Biochemist: A tryptophan sits on one strand of this site, next to a loop carrying a lysine and an aspartate. The target is a DUF1508 domain-containing protein from an Oscillospiraceae bacterium, and the binder is a nanobody.

Target: MGQFIITRTEKGTQFTLRSDKAQKIAVSKSYAHLDACKKSICSLVYYAPIVPVVDATAGQRGANPKLEIWGGKDGYCYTMKAPNGKGVIEGGPFDSKKACLRAIAMLRTAVRGATVVMAQPGQVKPLRLGKLVQDQSGPPA

Starting nanobody: QVQLQESGGGLVQAGGSLRLSCAVSGITSSRYIVYWYRQAPGKQRELVAIIGHGGKTDYADSAKGRFTISRDNTKNTVYLQMDNLKPEDTAVYYCNAHYGFDDYWGQGTQVTVSS

The two are predicted to dock like this:
């Protein structure tokens, strides 16, 4: 089980995902509003376990949604693409494609049953994702 | 808005050379990765070359020794120098850039190598 940590920054609201061993797995883009950030967490929780891995460094192509490996000799990254083609999170860089694939496996495991909290200072109230995740019986948009 | 524009394609005789350009606009930093792909009629799009934001390069086997990818960060432009061209290199060449959480495609430039 992992943990999503929502942080307010000057550029908006973003989340990070940590493993049950507190390792940072992935970071999101910035969202203008907390509601968009929460919806993005729901999308990640729904899609990350089920979408195919597509290796752009090997010239592979695939439809969205997907987990896409990209980069090269400077380092390998992955991005989860939502059905609309927008990137939700990024992991990496990793020194090898094998390390990138292991991180994707960790991502798929960590999102299951993950908790959601708001980062401090000034915010200690945990934010449970349960209602949003439970309401995603079908694929999010 | 991020946009990619390829240029430099055309008709060339076998054994000739072409230099393709991929102008990247809407990004003010050098922290993006560029791929060159090509697609011949009736074939799947294939990777040709990669250049990372740190400048490291990688090539498909079909391109090694003949093609050179490079970048000029002051112009936000990536180049593909293609030497000793063969009819098999005839294709539409596309650049693709990864920046932030998204990737972007150009419209492509036609390369035709006559025998």

Structural biologist: Every structure and outcome here is computed, and nothing is measured. Numbering runs sequentially along each chain, without an antibody scheme.

Biochemist: What do I33Y in CDR1 and Y99D in CDR3 do? The binder's Ile33 rests on target Trp70 and Gly71, while Tyr99 has no lasting contact.

Structural biologist: Predicted affinity rises sharply, and this variant becomes the parent sequence. Tyr33 keeps both contacts and hydrogen-bonds to target Asp74, while Asp99 finds no regular partner. The tyrosine's reach is a plausible reason, though the changes come together.

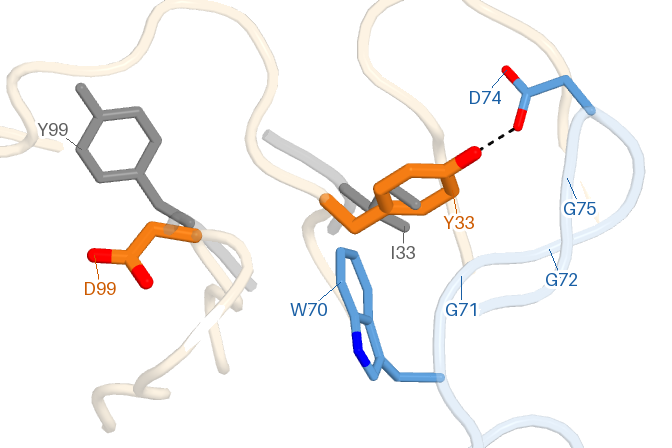
I33Y and Y99D near target Trp70, Gly71 and Asp74, with old side chains gray, new ones orange and target residues blue. Here and below, any dashes link polar atoms that lie close in one sampled model; a bond that most other predictions lack is treated as absent in the text.

Biochemist: And Y35S with F101S? In CDR1, Tyr35 hydrogen-bonds to the target's Gly71 backbone. In CDR3, Phe101 lies against target Ser28, Lys29 and Gly87 through Glu90, with a backbone hydrogen bond to Gly87.

Structural biologist: The modelled interaction gets much weaker. No reliable binding arrangement emerges, so new contacts can't be described. Losing two aromatic rings probably removes too much contact surface.

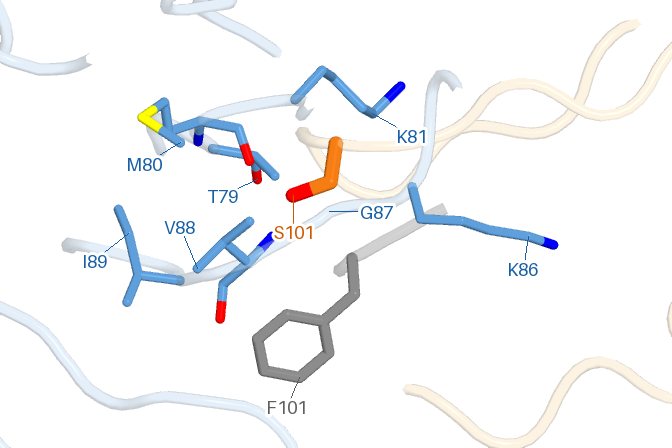
F101S, laid onto the earlier design's pose, near target Gly87, Val88 and Ile89.

Biochemist: In CDR2, Lys56 touches target Asp74, and Asp58 forms a salt bridge with target Lys73. What about K56S and D58E?

Structural biologist: Predicted affinity increases, and both changes enter the parent sequence. Ser56 hydrogen-bonds to Asp74. Glu58 lies along target Gly72 and Lys73, trading the salt bridge for a backbone hydrogen bond, and the binder's Thr57 backbone also bonds to Lys73. Together they seem to fit this loop more closely.

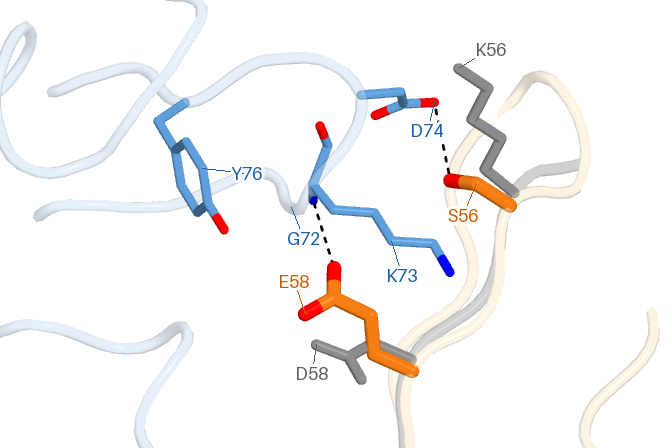
K56S and D58E beside target Gly72, Lys73 and Asp74.

Biochemist: How about V34M with F101I? Val34 in CDR1 has no regular target contact, and Phe101 spans its broad patch.

Structural biologist: Predicted affinity falls steeply. Met34 gains no partner, and Ile101 loses target Val88 and the backbone bond to Gly87. A branched side chain may fit poorly there.

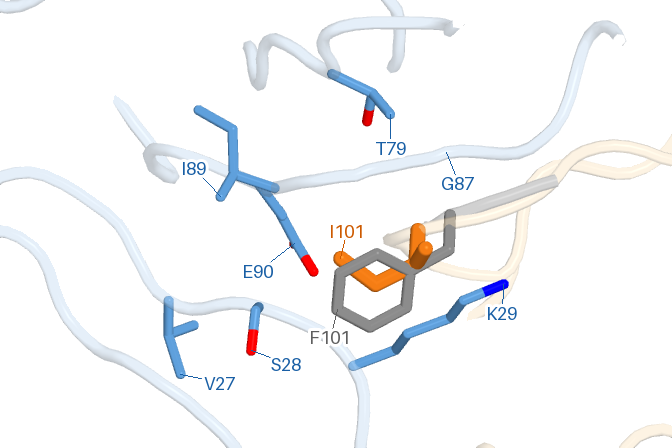
F101I among target Ser28, Lys29, Gly87, Ile89 and Glu90.

Biochemist: Take Y35S with T57W, where the old residues hydrogen-bond to target Gly71 and Lys73 respectively.

Structural biologist: There is a large decrease in predicted affinity. Ser35 loses steady contact, Trp57 only grazes Lys73, and the binder's Tyr33 swaps its bond to Asp74 for the target's Gly75 backbone. The hold on this loop appears disrupted, possibly by either change.

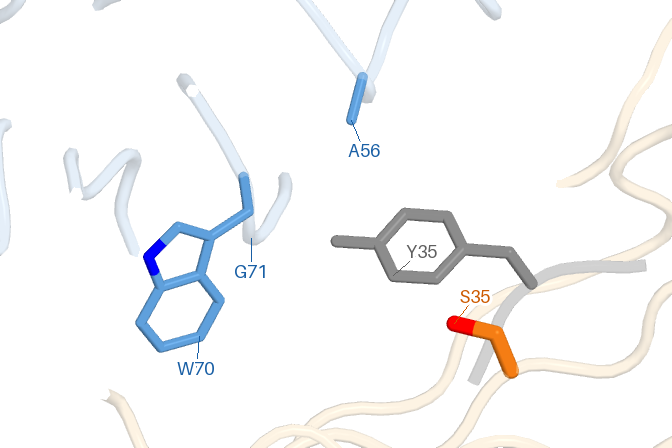
Y35S near target Ala56, Trp70 and Gly71.

Biochemist: What of S56G with F101I? Ser56 bonds to target Asp74, and Phe101 covers the patch around target Ile89.

Structural biologist: The modelled interaction becomes far weaker. Gly56, with no hydroxyl, hardly reaches Asp74, and Ile101 keeps only Lys29, Gly87 and Ile89. Two separate footholds seem to loosen.

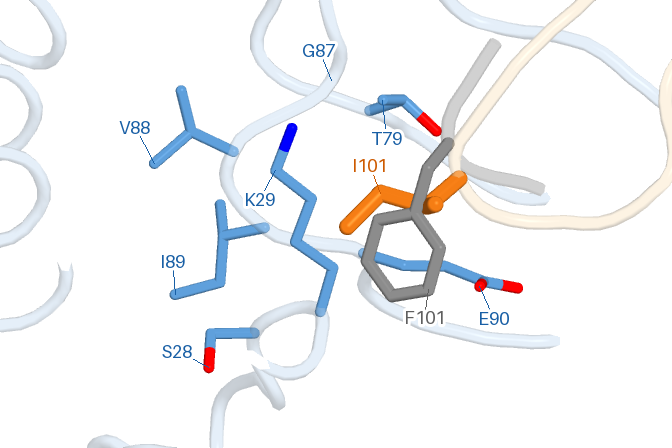
F101I near target Lys29, Gly87 and Ile89.

Biochemist: Suppose Y33L comes with S56T. Both old residues hydrogen-bond to target Asp74, and Tyr33 also meets Trp70 and Gly71.

Structural biologist: Predicted affinity decreases greatly. Thr56 keeps its bond, but Leu33 retains only Trp70 and Gly71. The binder's Ile50 and Trp105 also leave target Thr57 and Arg61. I suspect the missing tyrosine, although threonine's extra methyl could contribute.

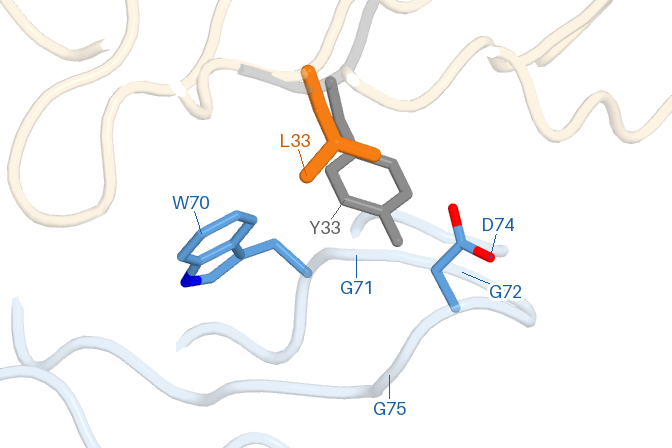
Y33L beside target Trp70, Gly71 and Asp74.

Biochemist: And S56D with F101L, replacing the serine at target Asp74 and the ring beside target Gly87?

Structural biologist: That brings a steep fall in predicted affinity. Asp56 puts a negative charge next to Asp74, which probably repels it. Leu101 preserves the backbone bond to Gly87 but gives up target Ser28 and Val88, so both changes may cost something.

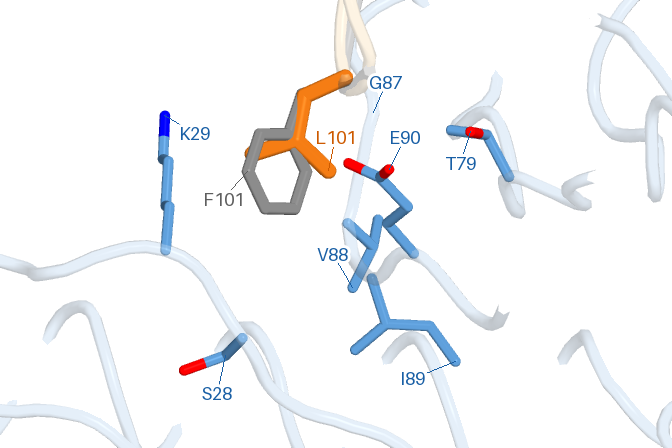
F101L among target Lys29, Gly87, Ile89 and Glu90.

Biochemist: What happens with T57E and D99Y? The binder's Thr57 bonds through its backbone to target Lys73, and Asp99 just brushes Trp70.

Structural biologist: Predicted affinity falls. Glu57 keeps that bond, Tyr99 makes no steady contact, and the binder's Gly100 loses a backbone bond to target Thr79. Position 99 might influence the shape of CDR3, but the contacts don't settle the cause.

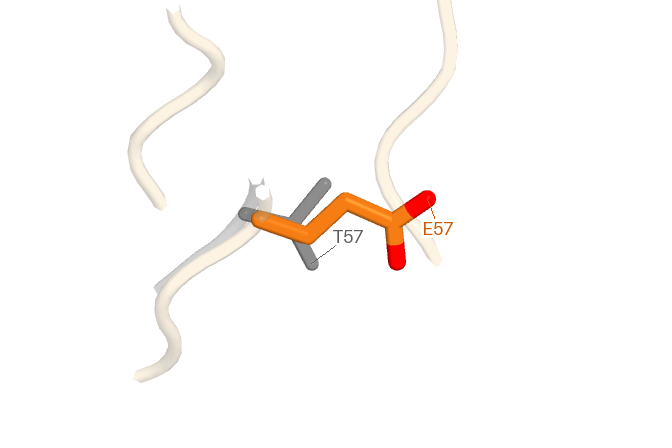
T57E, with no target residue close enough to be drawn.

Biochemist: Consider H98M with F101S. His98 in CDR3 hydrogen-bonds to target Glu68 and leans on Trp70, while Phe101 lies across Gly87 through Glu90.

Structural biologist: The modelled interaction gets markedly weaker. Met98 touches target Ala56, Glu68 and Trp70 without the hydrogen bond. Ser101 merely skims the surface, and the binder's Asp102 loses its bond to the Gly87 backbone. CDR3 probably lacks an anchor.

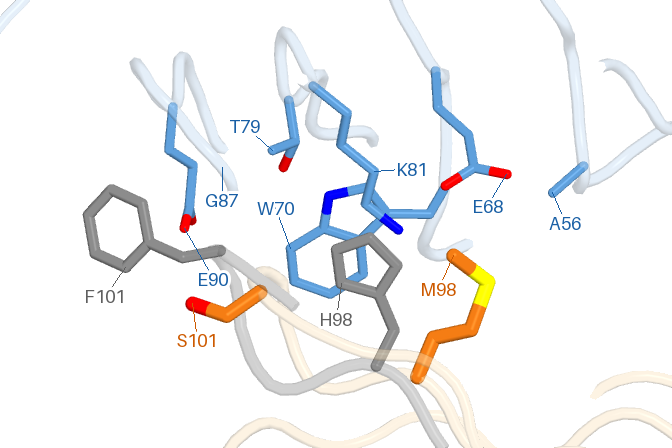
H98M and F101S near target Glu68, Trp70, Lys81 and Gly87.

Biochemist: What does G100S do alone? Gly100 has only its backbone bond to target Thr79.

Structural biologist: Predicted affinity rises, so Ser100 joins the parent sequence. It keeps that bond and adds one to target Glu90, while the binder's His98 gains one to Lys81. This gain belongs to the serine, probably because its small hydroxyl side chain reaches the carboxylate without crowding.

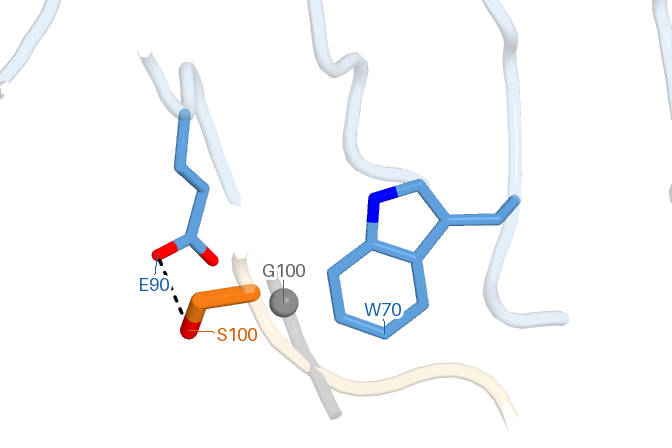
G100S near target Trp70 and Glu90.

Biochemist: And D103E? Asp103 in CDR3 forms a salt bridge with target Lys81, close to the similarly charged Glu68.

Structural biologist: Predicted affinity is essentially unchanged, and the parent sequence stays. Glu103 adds a salt bridge to target Arg61 but remains near Glu68, and the binder's Asp102 loses its bond to Gly87. These effects may cancel.

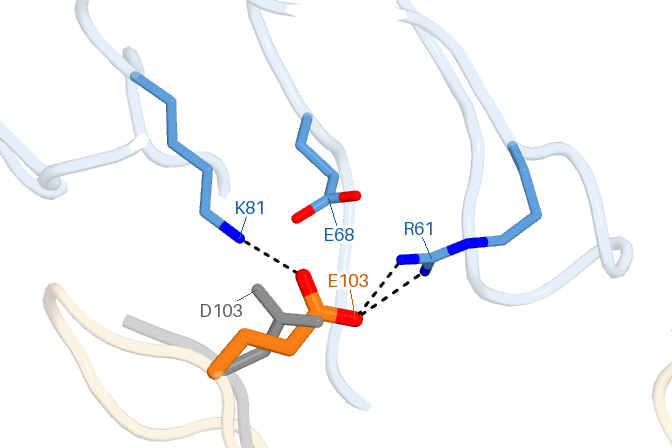
D103E among target Arg61, Glu68 and Lys81.

Biochemist: How does H53P fare? His53 in CDR2 has no persistent target contact.

Structural biologist: The modelled interaction stays about as strong, and the change isn't kept. Pro53 also stays clear of the target, which probably explains the tolerance.

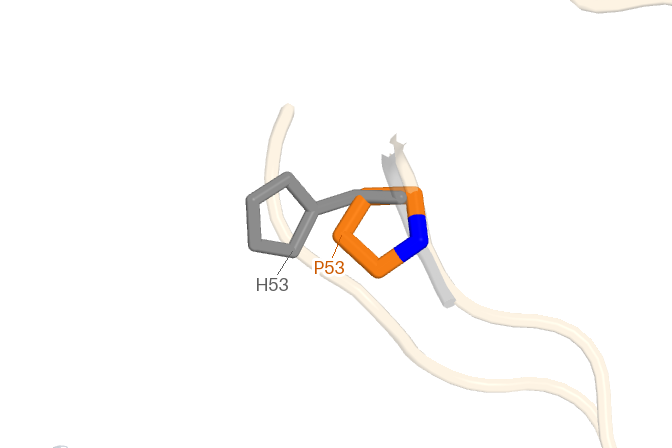
H53P, with no target residue near enough to be drawn.

Biochemist: What about S56G with H98R? Ser56 bonds to target Asp74, and His98 to both Glu68 and Lys81.

Structural biologist: Predicted affinity decreases. Arg98 forms a salt bridge with Glu68 but brings positive charge near Lys81. Gly56 scarcely touches Asp74, and the binder's Thr57 and Asp102 lose their hydrogen bonds. Histidine may better suit a spot between opposite charges, though the glycine could share responsibility.

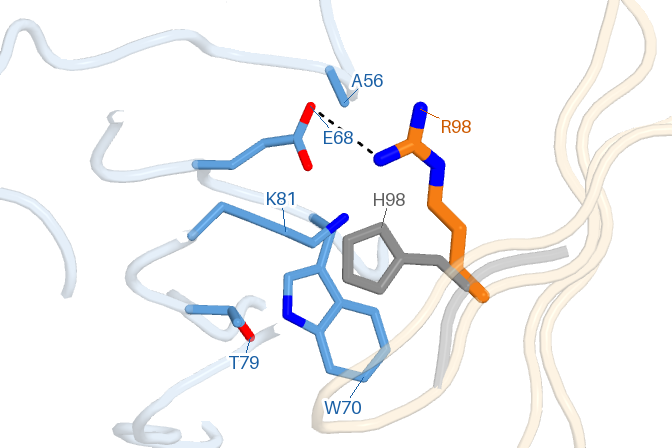
H98R near target Glu68, Trp70 and Lys81.

Biochemist: And Y33F with F101M? Tyr33 lies along target Trp70 through Gly72 and bonds to Asp74, while Phe101 covers its patch from Ser28 to Glu90.

Structural biologist: The modelled interaction gets weaker. Phe33 touches the same residues but cannot hydrogen-bond to Asp74. Met101 keeps every partner except Ser28, and the binder's Asp102 loses its bond to Gly87. The missing hydroxyl, the missing ring at 101, or both could account for it.

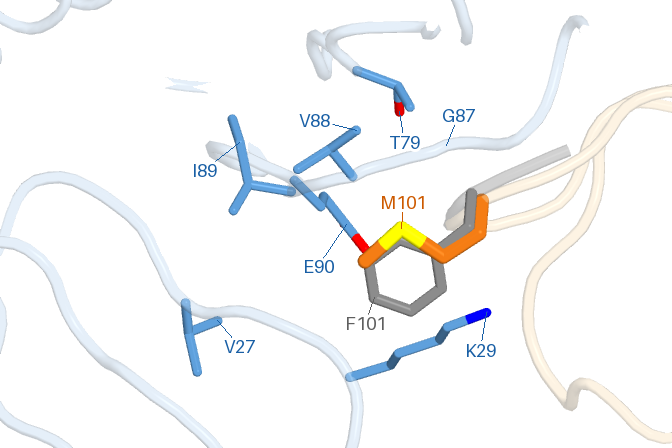
F101M among target Lys29, Gly87, Val88, Ile89 and Glu90.

Biochemist: What follows from D102T with D103N? Asp102 bonds to the target's Gly87 backbone, and Asp103 pairs with Lys81.

Structural biologist: Predicted affinity falls a long way. Thr102 only brushes Lys81, Asn103 replaces the salt bridge with a hydrogen bond, and the binder's Tyr33 loses its bond to Asp74. Negative charge probably matters near these target lysines.

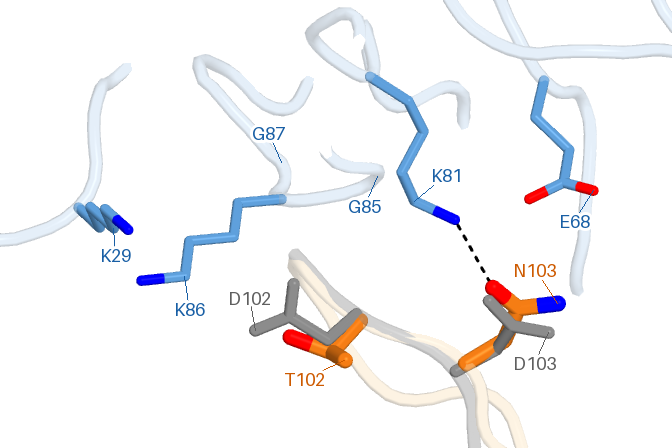
D102T and D103N near target Lys29, Lys81, Lys86 and Gly87.

Biochemist: Which design comes out best overall?

Structural biologist: The one carrying I33Y, Y99D, K56S, D58E and G100S. Its predicted affinity is far above the start's, and its interface is modelled with confidence.

Final nanobody: QVQLQESGGGLVQAGGSLRLSCAVSGITSSRYYVYWYRQAPGKQRELVAIIGHGGSTEYADSAKGRFTISRDNTKNTVYLQMDNLKPEDTAVYYCNAHDSFDDYWGQGTQVTVSS

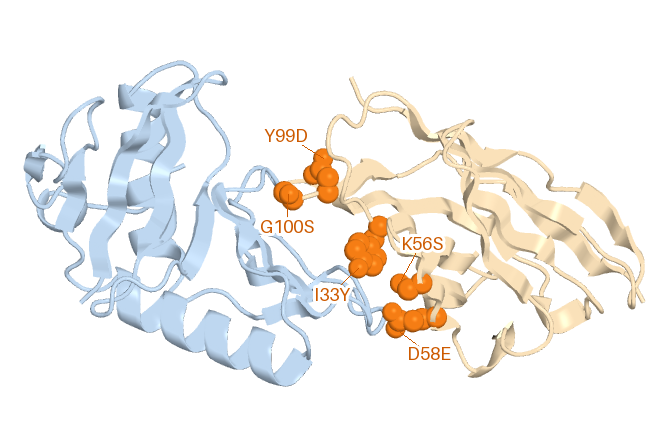
The final complex, with the target pale blue, the binder pale orange and side chains that differ from the start as orange spheres.

Biochemist: So what does this target want from a binder?

Structural biologist: Along the target's stretch from Trp70 to Asp74, the predictions favor tyrosines at binder positions 33 and 35, a small hydroxyl at 56 and glutamate at 58. In CDR3 they favor histidine at 98 between target Glu68 and Lys81, serine at 100 facing Glu90, and phenylalanine at 101 across the patch around Ile89. They also favor aspartate at 102 and either acidic residue at 103, opposite Lys81.

Most of this rests on paired changes, so individual contributions are uncertain. Still, the predictions argue against replacing the aromatic residues at 33, 35 and 101, putting glycine or negative charge at 56, or neutralizing 102 and 103 together.